Target, a bacteriocin immunity protein from Lactobacillaceae: MSIFKKNKKEELLKFKEEHPNLNDAEKNLILDTVKRINELKTSQDKEILAIIHSLRNLSIYGQLSKDGRILLKKLQRDQWLWGLLNSVVLHDGS

Starting nanobody, numbered sequentially along the chain: QVQLVETGGGLVQPGGSLRLSCTASGFTVGVNVMTWYRQAPGKQRELVAVIYPGSSSGNYTDSVRGRFTISRDNTKNMVYLQMNSLKPEDTAVYYCNVVWANSWGQGTQVTVSS

Predicted starting complex, target first:
């Protein structure tokens, strides 16, 4: 769990490497996200939420490829899993 | 259709200030991640600043941090870049963009020269 939390930038780059059929918009979105993290010192958690939103916009405009949809579903599942883990910790009943 | 129009560039002396404006249409600025880029002659376009939905402050590249301020006006669907303490190395064409669209305006020229 902690490895995934620290390595969101690296997961995006690995996904890009493993999915060469991503279209140019999707590849640029990943690369620009990583660039912002490195050069502007942005939060990786904030950037994951932003890239999910951006992928949804690509879908609305008919520009989300099959591999782009795989990425979107993966990020949404990871976000849901993190929400579940935080829910267990934060919703400790009293 | 996504459109972005940059204005406010000009010729200024070192130490001067300019405020760039970006008018957006075809999408809502307030719910998107908005960026400013710049491109000097013969160089690749470089990232300058970013602002996130729900934030009143931005993130900046090291060379402009403390001198430039990104902001937005959601009621006008506009993004701004306030540039203070300008240096000759800030000379470039400045572009705004939304992070998921591959649609670029003409940009606005900023020239810092004594």
């Amino acid at each position: 769990m902690s490895i995934f939390k620290k390595n969101k930038k690296e997961e995006l780059l690995k996904f890009k490497e493993e999915h060469p059929n991503l279209n140019d918009a999707e590849k640029n979105l990943i690369l620009d996200t990583v660039k912002r993290i490195n050069e502007l010192k942005t939060s990786q958690d904030k950037e994951i939420l932003a890239i999910i939103h951006s992928l949804r916009n690509l879908s609305i405009y008919g520009q989300l490829s099959k591999d782009g949809r795989i990425l979107l579903k993966k990020l949404q599942r990871d976000q849901w899993l993190w929400g579940l883990l935080n829910s267990v910790v934060l919703h400790d009943g009293s | 259709q996504v459109q972005l129009v940059e204005t406010g560039g000009g010729l200024v002396q070192p130490g001067g200030s300019l405020r760039l404006s970006c008018t957006a249409s075809g999408f809502t600025v307030g719910v998107n991640v908005m960026t400013w880029y710049r491109q000097a002659p013969g160089k690749q376009r470089e990232l300058v600043a970013v602002i996130y939905p729900g934030s009143s402050s931005g993130n900046y590249t090291d060379s402009v941090r403390g001198r430039f301020t990104i902001s937005r006006d959601n009621t006008k669907n506009m993004v701004y870049l306030q540039m203070n303490s300008l240096k000759p190395e800030d000379t470039a064409v400045y572009y705004c963009n939304v992070v998921w669209a591959n649609s670029w305006g003409q940009g606005t020229q900023v020239t810092v020269s004594s």

All structures and binding outcomes here are computational estimates, and none has been measured.

## Trial 1: position 32

The substitution p.Asn32Leu replaces a binder CDR1 residue that hydrogen-bonds to target His53. Carrying it, the binder is predicted to bind more weakly than the starting design, which remains the parent. Leu32 rests against target Asn57, and binder Pro53 meets target His53, while binder Asn59 and Val99 lose their packing with target Leu40 and Arg36, respectively. The new contacts probably do not repay these losses and the missing hydrogen bond.

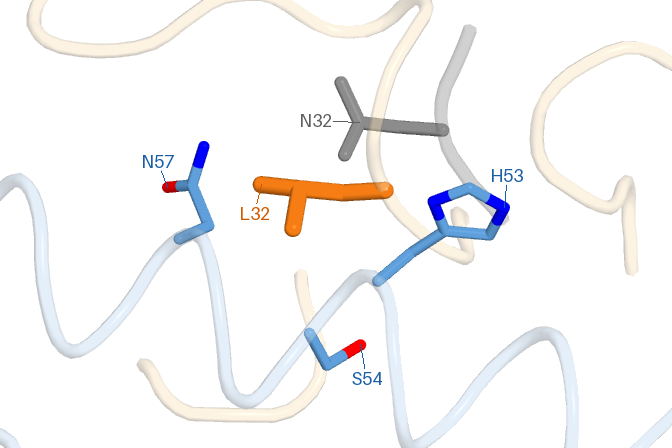
The site of p.Asn32Leu, with the old side chain gray, the new one orange, and target His53, Ser54 and Asn57 blue. The close-ups each come from a single predicted structure, whose polar contacts are dashed; a bond that most other predictions lack is treated as absent in the text.

## Trial 2: position 31

In CDR1, p.Val31Thr changes a residue whose backbone hydrogen-bonds to target His53. When you put it into the binder, predicted affinity rises, and this design becomes the parent. Thr31 makes the same backbone bond and nothing more, so the contacts do not explain the gain.

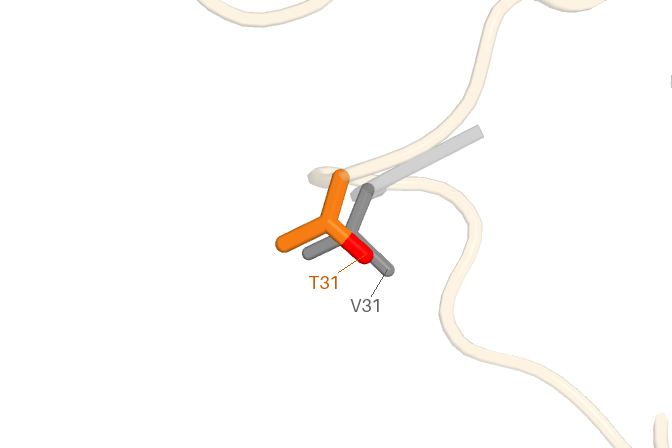
The site of p.Val31Thr, with no target residue near enough to be drawn.

## Trial 3: positions 28, 30, 52 and 102

Of the binder residues changed by p.Thr28Ile/p.Gly30Asn/p.Tyr52Phe/p.Asn102Ser, only Tyr52 has steady contacts, lying against target Thr42, Lys46 and Glu47 and hydrogen-bonding to the last. When introduced together, the substitutions improve predicted binding, and all are carried forward.

Phe52 keeps the same neighbours without the hydrogen bond, Ser102 grazes target Ala25, and Ile28 and Asn30 make no lasting contact. The ring at 52 seems to matter more than its hydroxyl, though no single change can be credited.

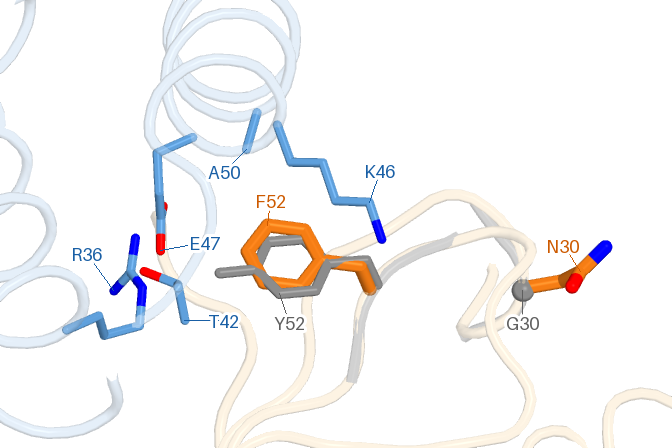
The sites of p.Tyr52Phe/p.Gly30Asn, with target Thr42, Lys46 and Glu47.

## Trial 4: positions 52, 59, 99 and 100

The set p.Phe52Asp/p.Asn59Glu/p.Val99Asp/p.Trp100Val spans CDR2 and CDR3. Besides the Phe52 ring, it replaces Asn59, which hydrogen-bonds to the target backbone at Leu40 and Lys41; Val99, which meets target Arg36; and Trp100, which covers target Ser54, Asn57, Leu58 and Tyr61.

On evaluation, this binder is predicted to bind far more weakly than the parent. It cannot be placed reliably on the target. Losing aromatic surface while adding acids that are costly to bury is a plausible cause.

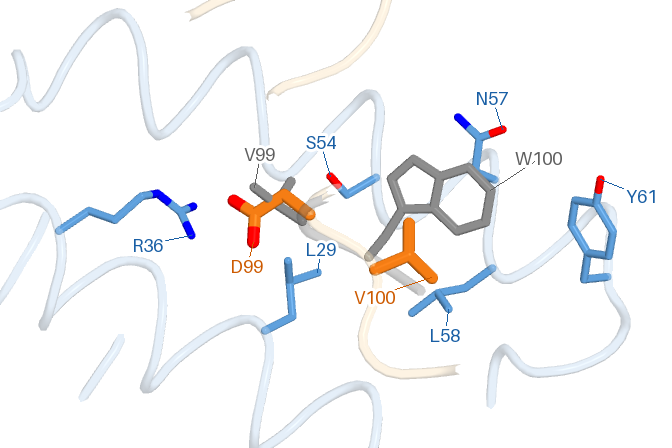
The p.Trp100Val/p.Val99Asp changes laid onto the parent's pose, with target Arg36, Ser54, Asn57, Leu58 and Tyr61.

## Trial 5: positions 52 and 59

The pair p.Phe52Tyr/p.Asn59Ser alters CDR2 residues that both touch target Thr42. Introducing it is expected to lower binding. Tyr52 hydrogen-bonds to target Thr42 and Glu47, but Ser59 only leans on target Leu40, perhaps being too short for asparagine's bonds to the backbone. Binder Arg65 also comes near target Lys41, a like charge that may add to the cost.

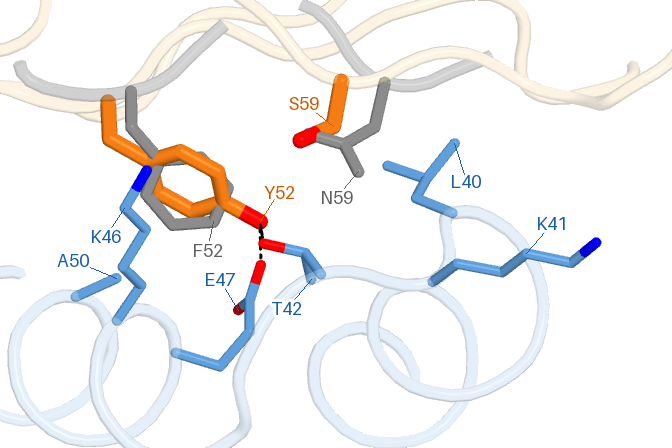
The sites of p.Phe52Tyr/p.Asn59Ser, with target Leu40, Lys41, Thr42 and Glu47.

## Trial 6: positions 31 and 100

In p.Thr31Ser/p.Trp100Ala, the binder residues replaced are Thr31, backbone-bonded to target His53, and Trp100, which lies along the target helix from Ser54 to Tyr61. The pair greatly weakens predicted binding, and no dependable pose emerges. Removing the broad indole surface is the likelier cause, though it is not tested alone.

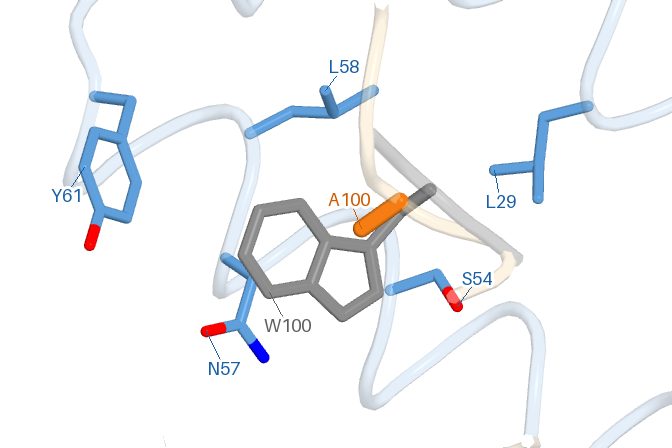
The p.Trp100Ala change laid onto the parent's pose, with target Ser54, Asn57, Leu58 and Tyr61.

## Trial 7: positions 31 and 100 again

With p.Thr31Val/p.Trp100Phe, valine returns beside target His53 and a smaller aromatic replaces the indole on the helix. Carrying both, the binder forms a much weaker modelled interaction than the parent. Phe100 only brushes target Leu58 and Gln63, the backbone bond from 31 moves to target Asn57, and binder Val99 trades target Arg36 for Leu29. Aromatic character alone appears insufficient at 100.

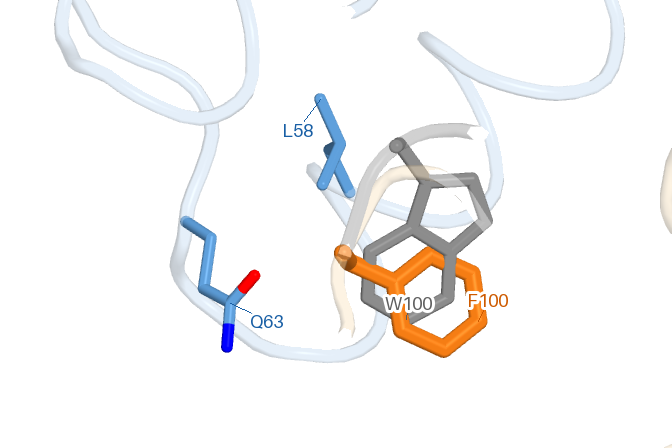
The site of p.Trp100Phe, with the parent laid onto the new pose beside target Leu58 and Gln63.

## Trial 8: position 50

In CDR2, p.Val50Glu replaces a valine nestled against target Arg36 and Leu40. When you put it into the binder, computed affinity falls sharply, and the complex has no trustworthy arrangement. A nearby arginine might suggest a salt bridge, but this spot probably needs nonpolar contact and penalizes a buried charge.

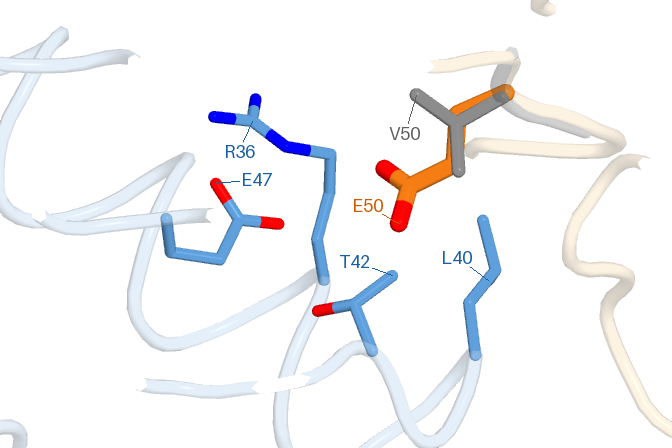
The p.Val50Glu change laid onto the parent's pose, with target Arg36, Leu40, Thr42 and Glu47.

## Trial 9: positions 31, 32, 59 and 100

The set p.Thr31Ile/p.Asn32Leu/p.Asn59Gln/p.Trp100Tyr changes the binder residues bonded to target His53 and the Leu40–Lys41 backbone, along with the tryptophan on the helix. When introduced, it severely impairs predicted binding.

Tyr100 contacts target Asn57 and Leu58, bonding to the latter's backbone, but misses Ser54 and Tyr61. Ile31 and, faintly, Leu32 meet target Asn57, while Gln59 retains only target Thr42. Several of these losses probably contribute.

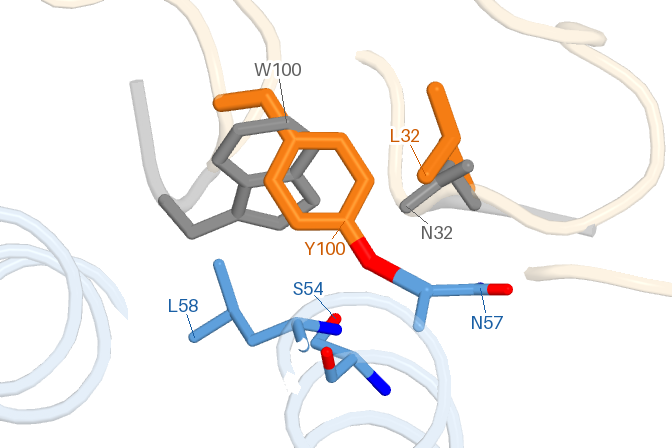
The sites of p.Trp100Tyr/p.Asn32Leu, with the parent laid onto the new pose beside target Ser54, Asn57 and Leu58.

## Trial 10: positions 26, 50, 52 and 59

The set p.Gly26Ile/p.Val50Ala/p.Phe52Leu/p.Asn59Gly enlarges binder Gly26, whose backbone bonds to target Tyr61, and trims the CDR2 side chains facing target Arg36 through Glu47. This binder is predicted to bind far more weakly than the parent. Its placement is uncertain, possibly because too little CDR2 surface remains to seat it.

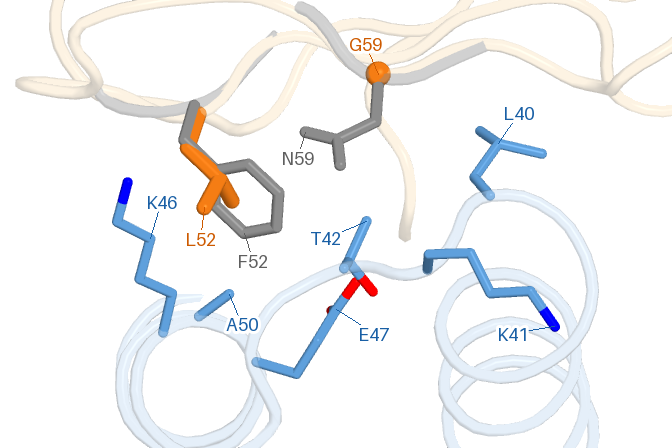
The p.Phe52Leu/p.Asn59Gly changes laid onto the parent's pose, with target Leu40, Lys41, Thr42, Lys46 and Glu47.

## Trial 11: position 26

Here p.Gly26Phe alone replaces the binder glycine bonded to target Tyr61. Introducing it is expected to lower binding. Phe26 loses the backbone bond and only skims that tyrosine. This apparently outweighs gains elsewhere, including a hydrogen bond from binder Asn32 to target Asn57.

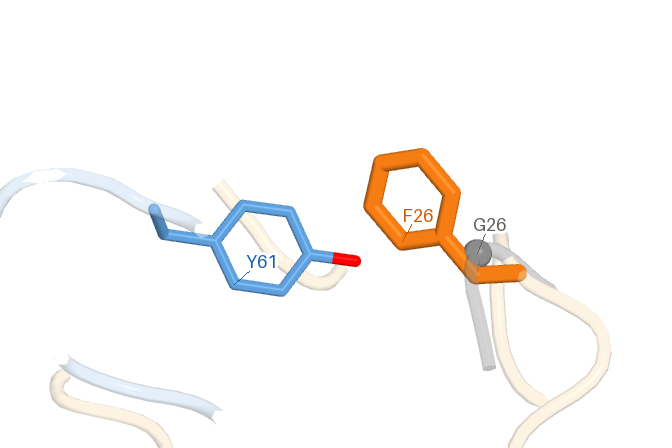
The site of p.Gly26Phe, with target Tyr61.

## Trial 12: positions 32, 33, 52 and 100

The set p.Asn32Phe/p.Val33Thr/p.Phe52Tyr/p.Trp100Phe alters binder Asn32, bonded to target His53; Val33, lightly touching target Ala50; and the rings facing target Glu47 and Tyr61. It greatly weakens modelled binding.

The binder shifts, with Phe32 taking over the tryptophan's patch and Phe100 keeping only target Leu58 and Tyr61. Backbone bonds rearrange too: target Tyr61 pairs with binder Ile28 instead of Gly26, and binder Thr31 switches to target Asn57. The smaller rings seem a poor substitute for the indole.

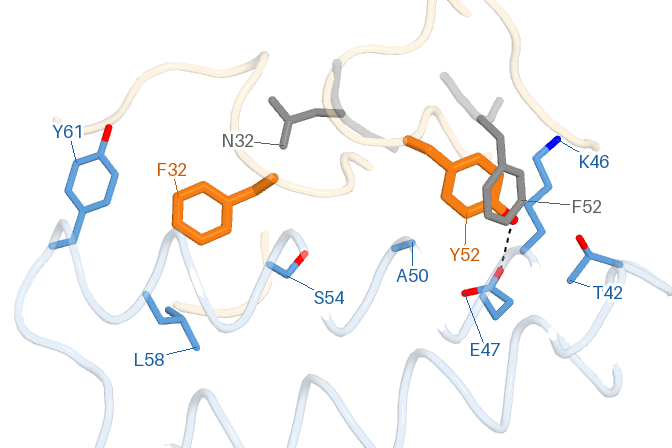
The sites of p.Phe52Tyr/p.Asn32Phe, with target Lys46, Glu47, Ala50, Ser54, Leu58 and Tyr61.

## Trial 13: positions 31 and 102

The pair p.Thr31Asn/p.Ser102Asp changes binder residues that have only a backbone bond to target His53 and a glancing contact with target Ala25. Carrying it, the binder forms a far weaker predicted interaction than the parent. No reliable pose is found, and the modest original contacts do not explain so large a drop.

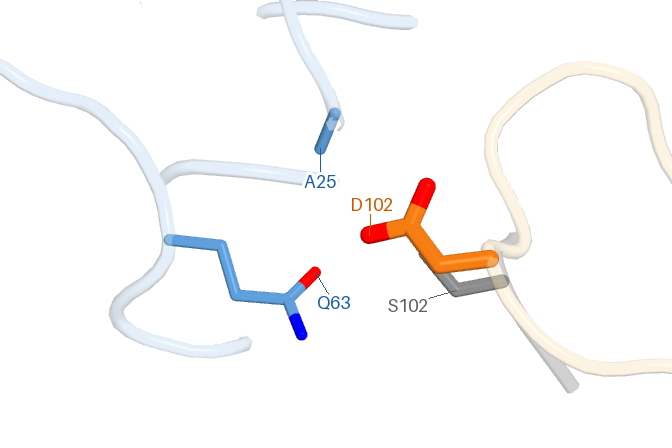
The p.Ser102Asp change laid onto the parent's pose, with target Ala25 and Gln63.

## Trial 14: positions 26, 31, 99 and 102

The residues replaced in p.Gly26Arg/p.Thr31Ser/p.Val99Met/p.Ser102Tyr meet target Tyr61, His53, Arg36 and, marginally, Ala25, in that order. When you put these substitutions into the binder, predicted affinity falls.

Arg26 and Ser31 keep their backbone bonds, Met99 reaches target Leu29, Arg36, Ala50 and Ile51, and Tyr102 sits against target Asn28. Contact is more extensive, which leaves the decline unexplained.

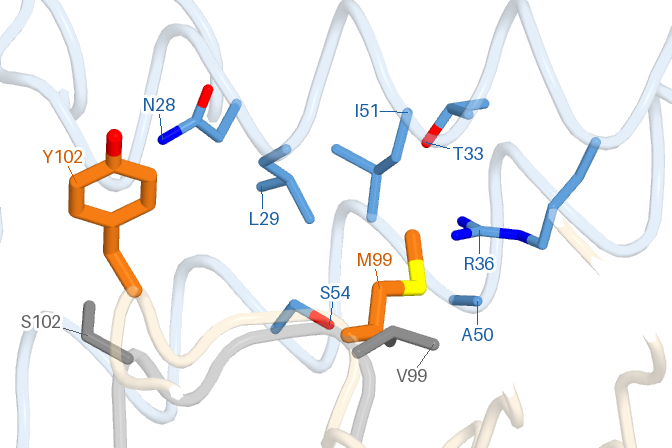
The sites of p.Val99Met/p.Ser102Tyr, with target Asn28, Leu29, Arg36, Ala50 and Ile51.

## Trial 15: position 52

On its own, p.Phe52Leu replaces the ring lying against target Thr42, Lys46 and Glu47. When introduced, it impairs predicted binding. Leu52 keeps the latter pair but loses target Thr42, while binder Thr31 loses its bond to target His53 and binder Val99 leaves target Arg36. A flat ring probably seats the binder better than a branched chain.

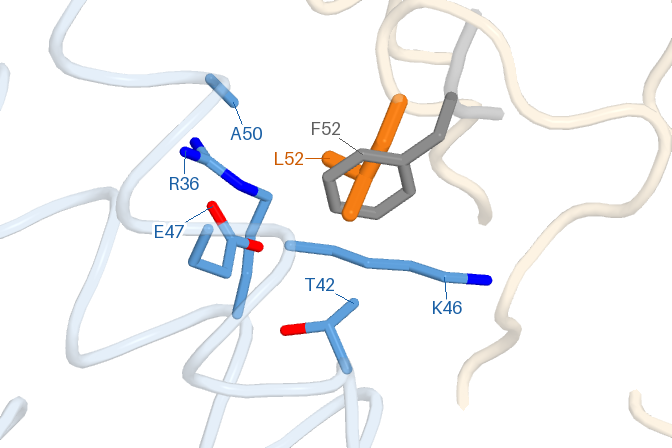
The site of p.Phe52Leu, with target Thr42, Lys46 and Glu47.

## Trial 16: positions 33 and 57

The pair p.Val33Thr/p.Ser57Gly changes binder Val33, which just reaches target Ala50, and binder Ser57, which has no stable contact. On evaluation, this binder is predicted to bind more strongly than the parent, and takes its place.

Thr33 still only grazes target Ala50 and Gly57 makes no steady contact, but binder Phe52 now also meets that alanine. Glycine may let CDR2 settle differently, although the added contact also occurs in variants that fare worse, and neither substitution is isolated.

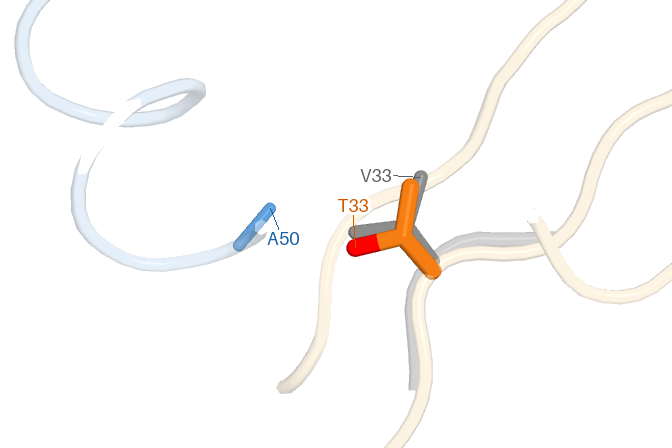
The site of p.Val33Thr, with target Ala50.

## Trial 17: positions 28, 31, 52 and 102

The set p.Ile28Thr/p.Thr31Val/p.Phe52Tyr/p.Ser102Asn restores starting residues. In the parent, Ile28 has no steady partner, Thr31 bonds to target His53, Phe52 covers target Thr42, Lys46, Glu47 and Ala50, and Ser102 brushes target Ala25. Introducing the set is expected to lower binding.

Tyr52 bonds to target Thr42 and Glu47, but binder Val31 and Asn59 lack the parent's hydrogen bonds, and Trp100 loses target Leu58. Binder Arg65 approaches target Lys41 as in trial 5, suggesting that the tyrosine's bonds come at the expense of fit nearby.

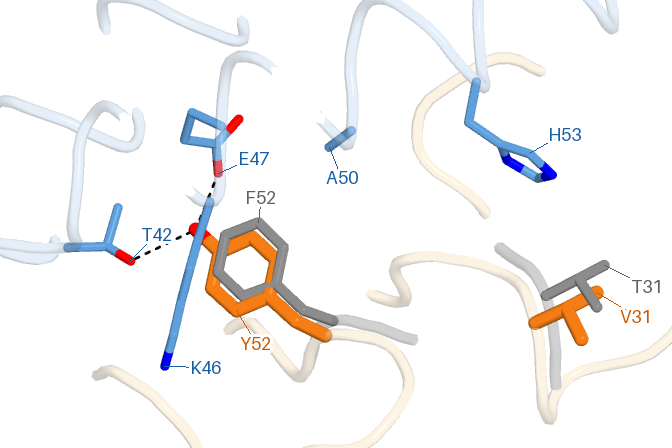
The sites of p.Phe52Tyr/p.Thr31Val, with target Thr42, Lys46, Glu47, Ala50 and His53.

## Trial 18: positions 31, 32, 50 and 59

The set p.Thr31Tyr/p.Asn32Leu/p.Val50Trp/p.Asn59Tyr replaces the CDR1 residues beside target His53 and the CDR2 residues against target Leu40. It greatly weakens predicted binding, so the parent stands. No convincing complex is modelled, perhaps because the large rings crowd sites suited to compact side chains.

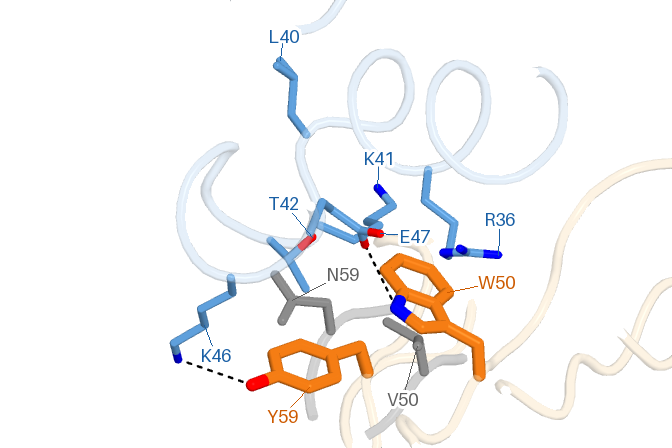
The p.Val50Trp/p.Asn59Tyr changes laid onto the parent's pose, with target Arg36, Leu40, Lys41 and Thr42.

## The resulting design

The best design comes from trial 16 and is predicted to bind far better than the start. It carries p.Thr28Ile/p.Gly30Asn/p.Val31Thr/p.Val33Thr/p.Tyr52Phe/p.Ser57Gly/p.Asn102Ser, and its interface is modelled with confidence.

Final sequence: QVQLVETGGGLVQPGGSLRLSCTASGFIVNTNTMTWYRQAPGKQRELVAVIFPGSSGGNYTDSVRGRFTISRDNTKNMVYLQMNSLKPEDTAVYYCNVVWASSWGQGTQVTVSS

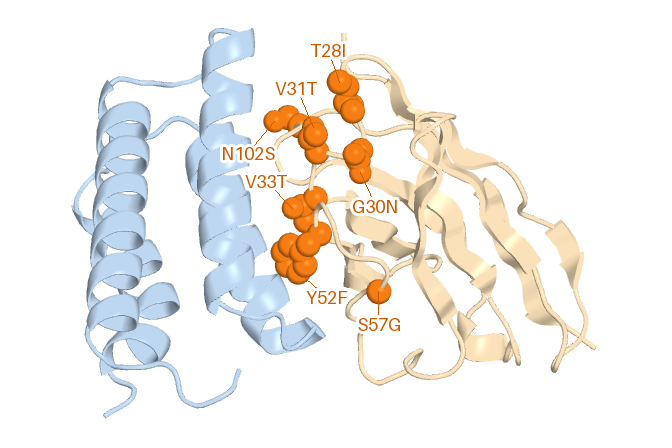
The final complex, with the target pale blue, the binder pale orange and side chains that differ from the start as orange spheres.

## What the target wants

The predictions favor aromatic anchors on the binder: tryptophan at 100, across target Ser54, Asn57, Leu58 and Tyr61, and phenylalanine at 52, against target Thr42, Lys46, Glu47 and Ala50. Every variant lacking Trp100 fares far worse, though each carries other changes. Around target Arg36 and Leu40, the favored design keeps aliphatic Val50, Val99 and framework Leu47, the last never varied.

The favored polar contacts involve backbone. Binder Asn59 bonds to the main chain of target Leu40 and Lys41, while the main chain of binder Gly26 and Thr31 bonds to target Tyr61 and His53, respectively. Threonine is preferred to valine at 31.

The predictions disfavor glutamate at binder position 50, leucine at 32 or 52, and phenylalanine at 26. Combined substitutions also argue, less directly, against tyrosine at 52 and replacing Asn59. Overall, they favor modest changes around intact anchors over added bulk or acidic groups at the interface.